The target is PaREP6, from the TACK group.

Target sequence: MSLEEWELIDEELRELRKRRADWDFIRKLSPELREAIEVYIERGDLRGAQHIADAPLDEFIEVLRRAKVWTG

Starting nanobody, numbered sequentially along the chain: QVQLQESGGGLVQAGGSLRLSCAASGSSLSGLVTGWYRQAPGKQRELVAVIEGDDALYADSVKGRFTISRDNAKNTVYLQMDSLRPEDTAVYYCNAFNREDRSELYWGQGTQVTVSS

Computed backbone of the complex, before any changes:
């Protein structure tokens, strides 16, 4: 298993998050939540995104689910 | 733990069709993300299609022409390729991975697809 193979997979996961996401729903969120979700979609960093959202983890996970964002 | 074997490649005329199969053994593909990649000579391996459950995503270059599907009863992933073009010529690889466990990443050995004009 090489770092190069996982870099390819990481790019695929980012694209999957971007393409599955409900951008109409995301666009209607508060600026803080929208920024947090966009960061999560780009980076896959749940804790970093939750910090930006300034919300309890379970609430942020529920927003991700409603936005149809792949969590992993 | 999972072994993947591609089949169904070959030589086909432009405009033709092929169906690739990726049979898994060792363990079930259930719970894994599965996909197809391709690599043409001198190029980097690129994503063709990926599927998790019923959700499929496609590279822009194959949308509307290729269909990924999975048959869990047969533990097999398929790539139906229609309206083939010479630029689809490549070695096609299937893979399977667990989004939550980086130790679970598996690749097949590849099957050649050659599209002649």

Every structure and binding outcome described here was computed, and none was measured.

The first candidate combined A56G in CDR2 with R99L and D101P in CDR3, and it showed a predicted gain in affinity over the starting design. A56 had made no stable contact, whereas the G56 backbone hydrogen-bonded to target R20. R99 had lain against target L13 and W70; L99 touched L13 and G72, plausibly a more comfortable place for an uncharged side chain. Position 101 stayed off the target. Binder L47 and D55 gained backbone hydrogen bonds to target E12 and W70, while R102 lost one to target W6. No single mutation could take the credit, and all three were carried forward.

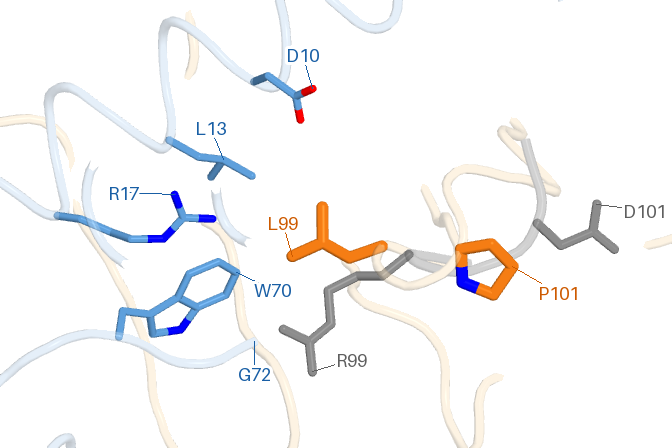
R99L and D101P near target L13, W70 and G72, with the old binder laid onto the new pose, old side chains gray, new ones orange and target residues blue. The close-ups each come from a single predicted structure, whose polar contacts are dashed; some don't hold up in repeat predictions, and the text doesn't count them.

N95S, at the base of CDR3, was likely an improvement and was kept. Neither asparagine nor serine held a contact with the target, although binder L99 now reached target W70 and L57 left target R20. The smaller residue may have let the loop settle differently, but the contacts did not really explain the gain.

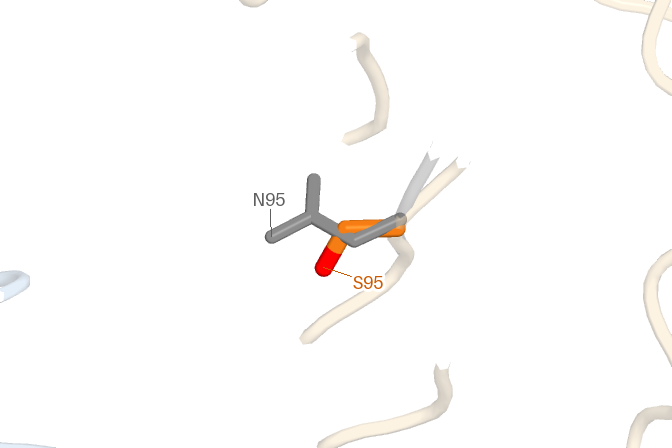
N95S, with no target residue close enough to draw.

The CDR3 mutations F97Y, N98S and L105Y, placed together in the best design so far, seemed strongly unfavorable to predicted binding. F97 had rested on target W6 and I9, N98 had grazed W6, and L105 had covered M1, E5, W6 and I9. The candidate could not be placed reliably on the target. Adding hydroxyl groups to this largely nonpolar patch may have been costly, though the three mutations could not be separated.

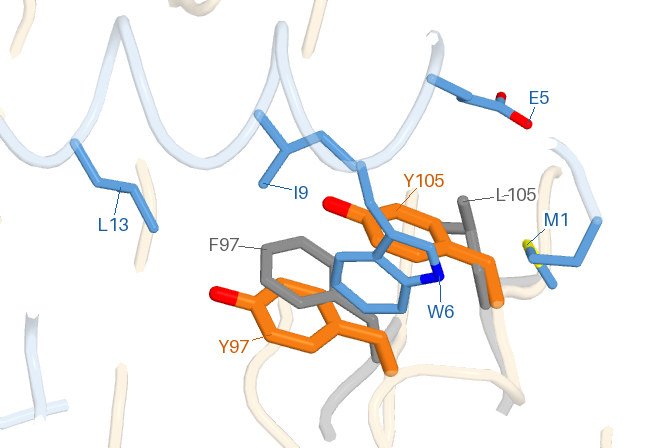
F97Y and L105Y laid onto the earlier pose, beside target M1, E5, W6, I9 and L13.

After L105Q alone, the binder showed a large predicted loss in affinity, and no convincing complex emerged. Glutamine is close to leucine in size, so the likely problem was putting a polar amide where hydrocarbon had met target W6 and I9.

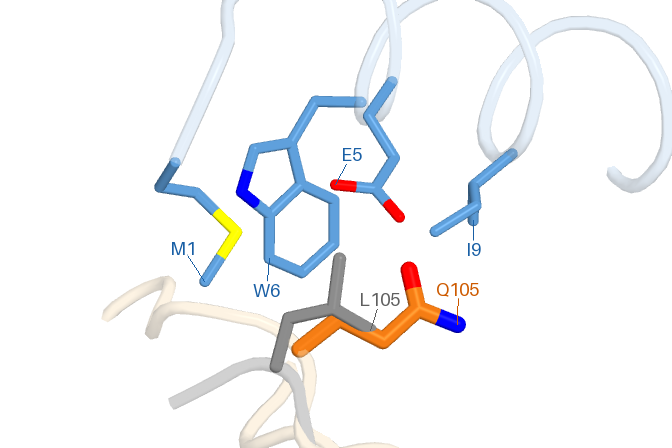
L105Q laid onto the earlier pose, beside target M1, E5, W6 and I9.

G56T, in CDR2, was likely a major setback. The glycine had bonded to target R20 through its backbone, and with threonine the binding mode became uncertain. A branched side chain restricts the backbone, which may have disfavored the shape that bond required.

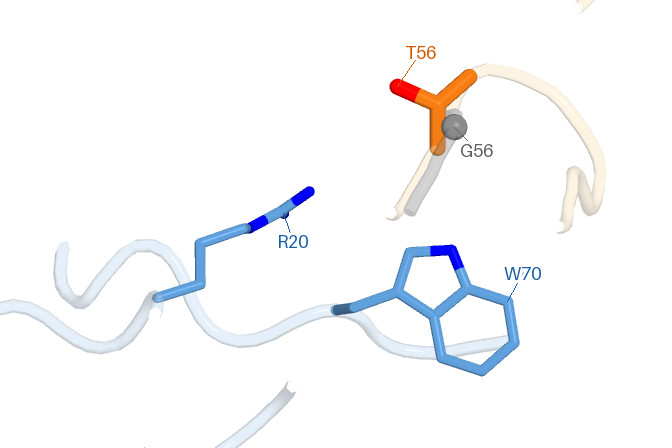
G56T laid onto the earlier pose, near target R20 and W70.

Next door, L57N appeared very damaging to predicted binding. L57 had nestled against target L16 and W70, and the asparagine candidate found no dependable placement. A shorter, polar side chain was presumably a poor partner for those hydrophobic groups.

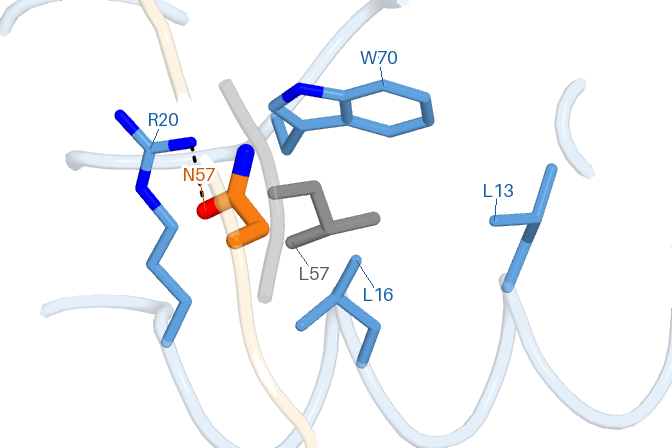
L57N with target L13, L16, R20 and W70.

With G56L, predicted affinity fell far below that of the best design so far. Again there was no trustworthy model of the complex to compare with glycine's bond to target R20. Since both a polar and a nonpolar replacement had fared badly, position 56 probably depended on glycine's small size or backbone freedom.

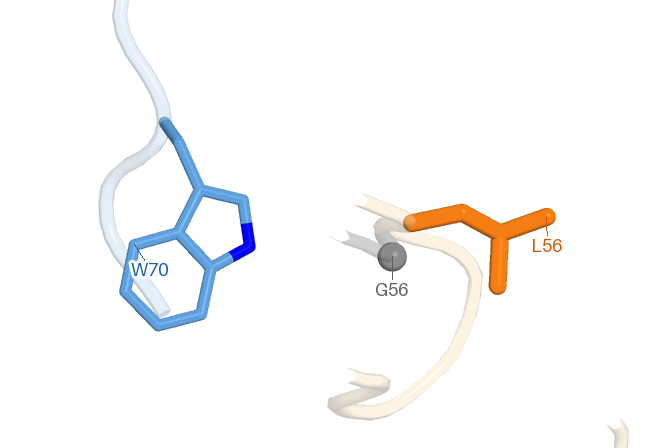
G56L near target W70.

E52S, also in CDR2, was likely an improvement. E52 had touched only target G72, whereas serine fitted against both W70 and G72. Over in CDR3, binder E100 gained contact with target L46 and a hydrogen bond to the backbone of target R47. Removing a long, charged side chain may have let the target's C-terminal loop sit more snugly. This candidate became the best design so far.

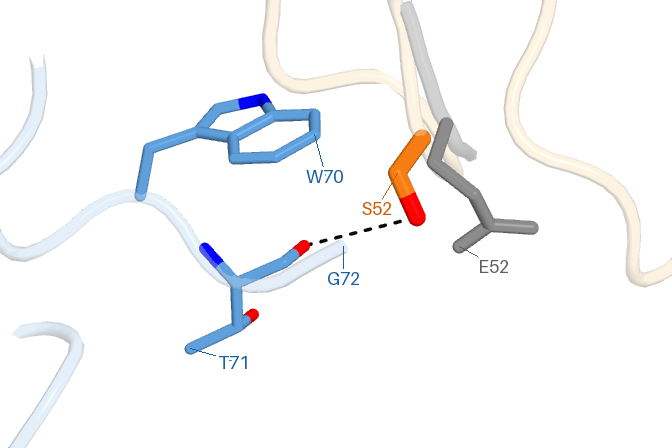
E52S with target W70, T71 and G72.

It seemed that L105F, on this new background, was highly unfavorable to predicted binding. Leucine had contacted target E5, W6 and I9; phenylalanine kept W6 and I9 but traded E5 for M1. The hydrogen bonds from binder W107 to target E5 and from E100 to the target R47 backbone disappeared. Hydrophobicity alone was apparently not enough here, and the ring may have been the wrong shape.

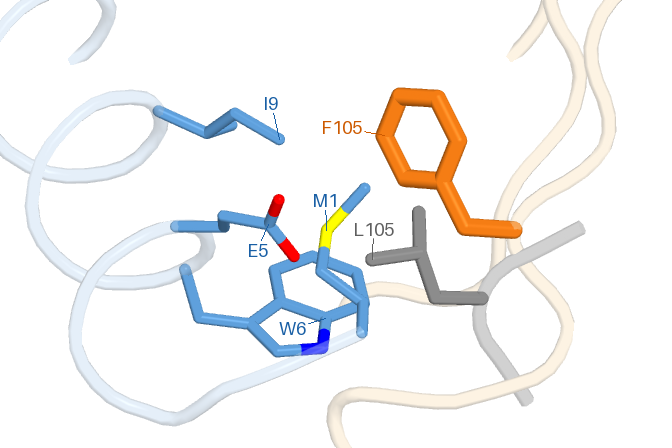
L105F with target M1, E5, W6 and I9.

After L57Y, the modelled affinity dropped sharply. Tyrosine retained leucine's contacts with target L16 and W70 and added R20, and new hydrogen bonds joined binder S52 to target G72 and Y58 to target R19. However, binder L47 lost its backbone bond to target E12 and its contact with L16, while S52 left W70. The larger ring may have shifted the binder, making new contacts at the expense of more useful ones.

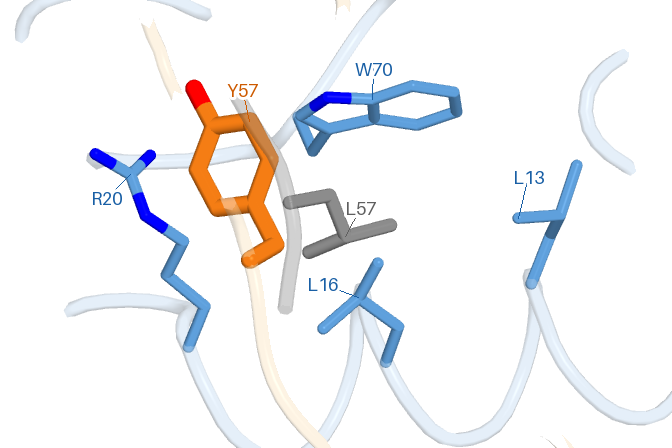
L57Y with target L13, L16, R20 and W70.

R102D, in CDR3, was likely a severe setback. Arginine had leaned on target W6, formed a salt bridge with D10 and hydrogen-bonded to the backbone of R43. Aspartate did none of this and merely brushed target M1, and binder F97 also came off W6. A short, negative side chain would be expected to suit this acidic stretch of helix poorly.

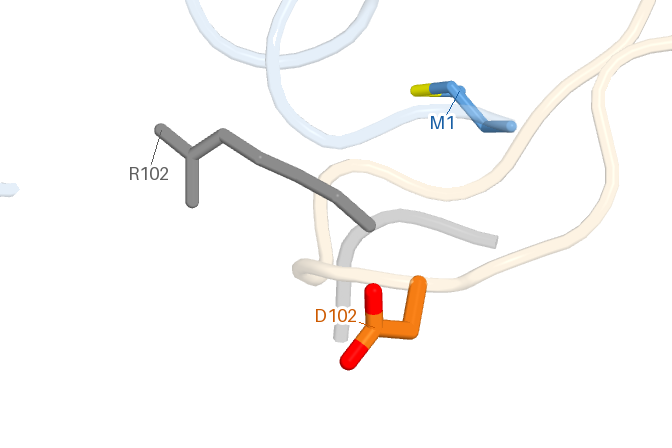
R102D near target M1, with the old binder laid onto the new pose.

Combining V33L in CDR1 with S52N and A59P in CDR2 appeared unfavorable to predicted binding. Positions 33 and 52 both stayed against target W70 and G72, N52 added a hydrogen bond to the T71 backbone, and P59 met target L16 more fully than alanine had. Yet binder L99 exchanged target L13 and W70 for W6, and E100 lost its bond to target R47. Extra bulk near W70 may have displaced CDR3, but no one mutation could be blamed.

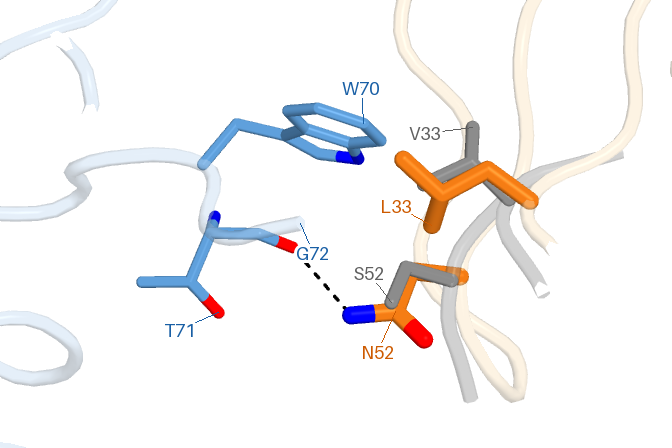
V33L and S52N with target W70, T71 and G72.

After S52N, A59T and L105I together, the binder showed a predicted loss in affinity. N52 again bonded to the target T71 backbone, T59 only skimmed target L16, as alanine had, and I105 kept leucine's partners E5, W6 and I9. Binder E100, though, lost its contact with the side of target L46 and its bond to R47. The cause was not isolated, but in neither candidate containing N52 had the added bond brought a net gain.

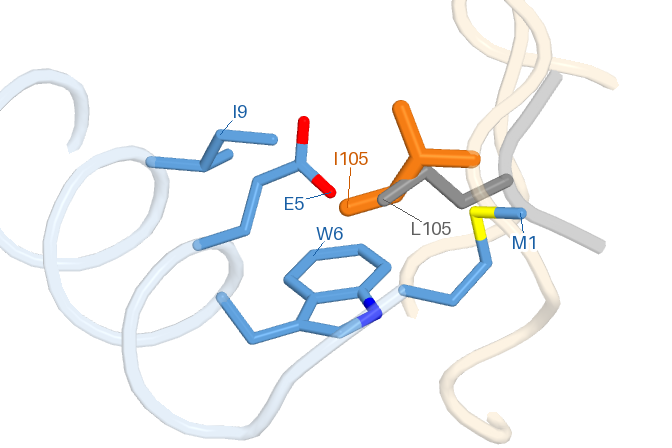
L105I with target M1, E5, W6 and I9.

E100W, in CDR3, was likely a setback. The glutamate had sat near the like charge of target D45, but it had also touched L46 and accepted hydrogen bonds from the backbone of L46 and R47. Tryptophan removed the charge conflict and both contacted and hydrogen-bonded to D45, yet gave up those backbone bonds, and binder L99 left target W70. What glutamate offered this site apparently outweighed the repulsion.

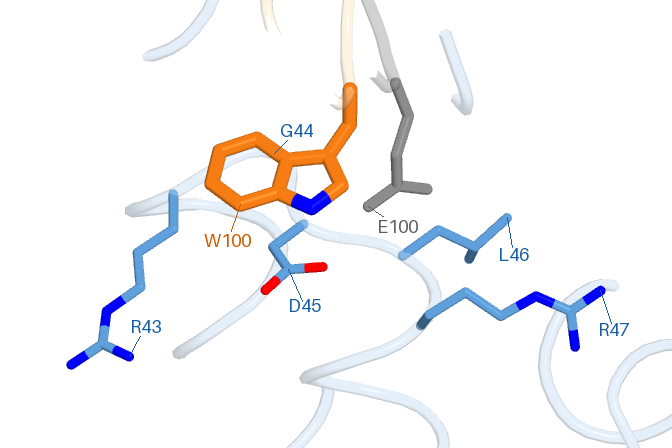
E100W with target R43, G44, D45, L46 and R47.

R102H seemed to be very unfavorable to predicted binding. Histidine touched target L3 in place of arginine's partners W6, D10 and R43, and binder F97 again lost W6. Being shorter and mostly uncharged, histidine, like aspartate, probably lacked the reach and positive charge needed to tie those target residues together.

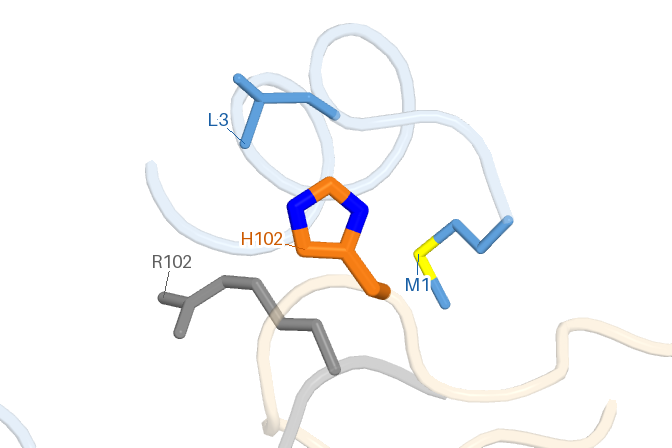
R102H near target M1 and L3, with the old binder laid onto the new pose.

With L57A, the computed affinity was far lower than in the best design so far. Alanine still touched target L16 and W70, but as with tyrosine, binder L47 lost its hold on target E12 and L16. L99 also left target W70, and new contacts from V50 and F97 to target L13 did not compensate. Smaller, larger and polar replacements had all done badly, suggesting that leucine filled this space particularly well.

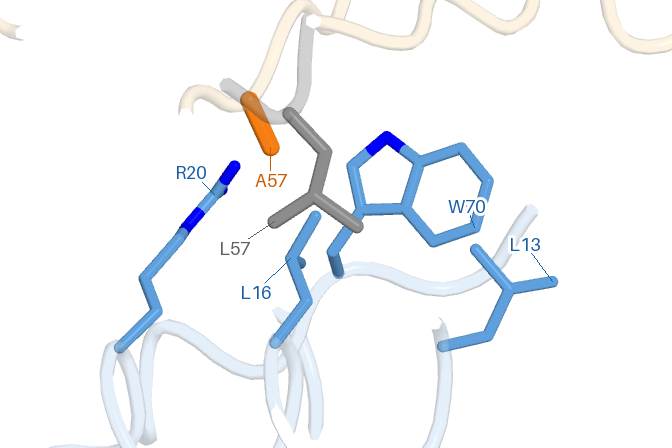
L57A with target L13, L16, R20 and W70.

V33N, in CDR1, was likely a wash and was not kept. Valine had touched target W70 and G72, and asparagine retained only G72. Binder S52 lost target G72 and E100 its bond to target R47, while W107 gained contact with target E5. Position 33 therefore seemed to contribute less than the leucines at 57 and 105.

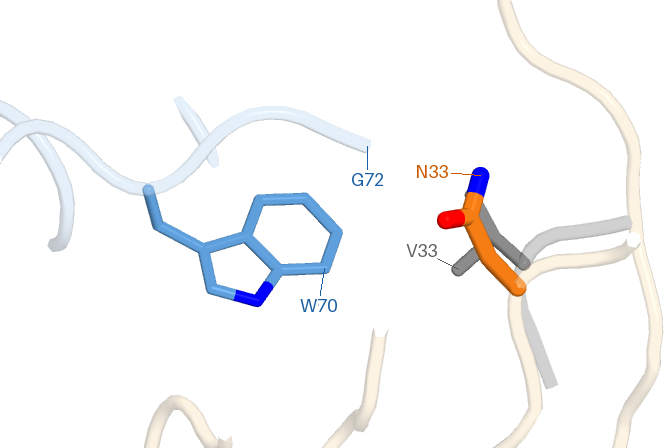
V33N with target W70 and G72.

Placing L105R in the best design so far appeared deeply unfavorable to predicted binding, and it left no credible arrangement of the two proteins. Although target E5 offered an opposite charge nearby, arginine probably could not replace leucine's compact, nonpolar fit against W6 and I9.

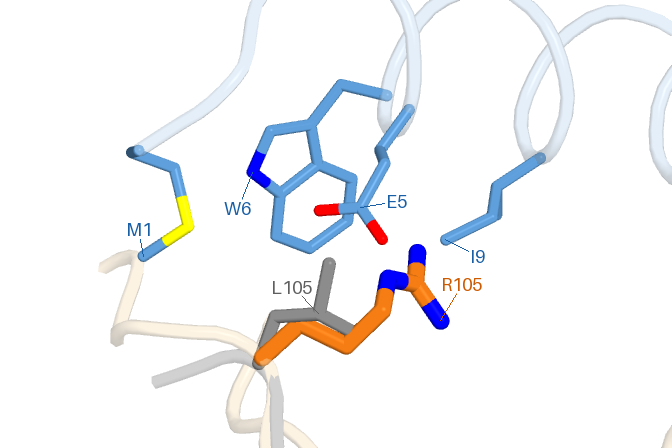
L105R laid onto the earlier pose, beside target M1, E5, W6 and I9.

After L99H, predicted affinity was about level with the best design so far, and the mutation was not adopted. Histidine kept target L13 and G72, exchanged W70 for W6, and added a hydrogen bond to the G72 backbone. Binder E100 meanwhile lost its bonds to the backbone of target L46 and R47. The gains and losses may have cancelled, so position 99 did not strictly need an aliphatic residue.

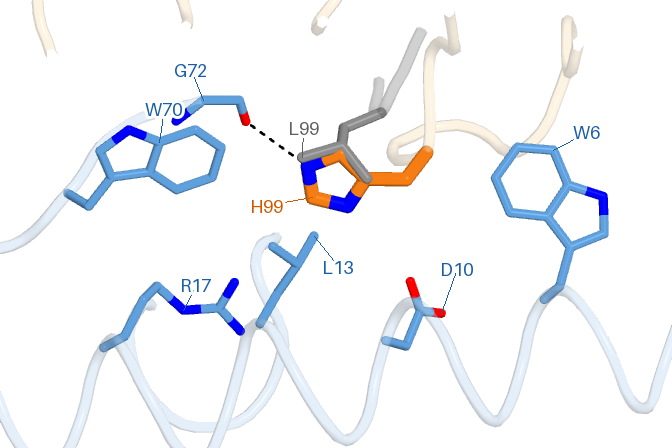
L99H with target W6, D10, L13, R17, W70 and G72.

The best design overall was the E52S candidate, which carried E52S, A56G, N95S, R99L and D101P. It was predicted to bind far better than the starting nanobody, with a confidently modelled interface.

Final sequence: QVQLQESGGGLVQAGGSLRLSCAASGSSLSGLVTGWYRQAPGKQRELVAVISGDDGLYADSVKGRFTISRDNAKNTVYLQMDSLRPEDTAVYYCSAFNLEPRSELYWGQGTQVTVSS

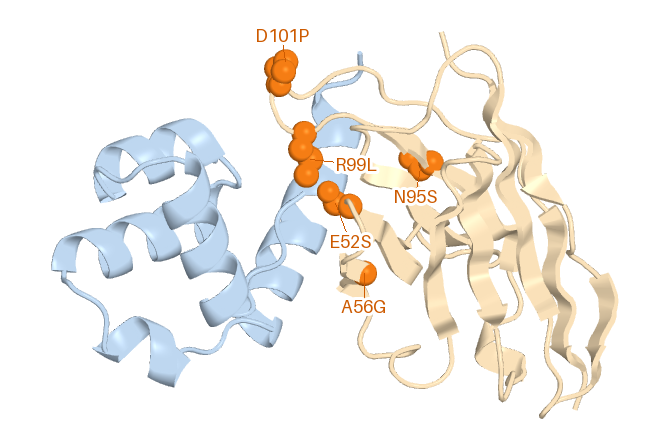
The whole final complex, with the target pale blue, the binder pale orange and side chains that differ from the start shown as orange spheres.

Taken together, the predictions favored a binder that covered the nonpolar face of the target's N-terminal helix with well-fitted side chains. Binder L105 and F97 lay over target W6 and I9, L99 met L13, and L57 joined L16 to W70. Leucine was preferred at 57 and 105, where every single replacement tried, whether polar, charged, aromatic or smaller, was heavily penalized. Near target R20, W70 and G72, the models favored small residues, with glycine at binder position 56 and serine at 52.

Around that core, the predictions favored arginine at 102, reaching target W6, D10 and R43, and glutamate over tryptophan at 100, against the backbone of target L46 and R47. Binder D55 and D60 formed salt bridges with target R20 and R19, and framework L47 and W107 bonded to target E12 and E5, though none of these was tested by mutation. Positions 33 and 99 each tolerated a polar substitute. The changes to avoid were adding bulk at 56, shortening or reversing the charged side chain at 102, and pursuing a new hydrogen bond at the cost of the existing fit.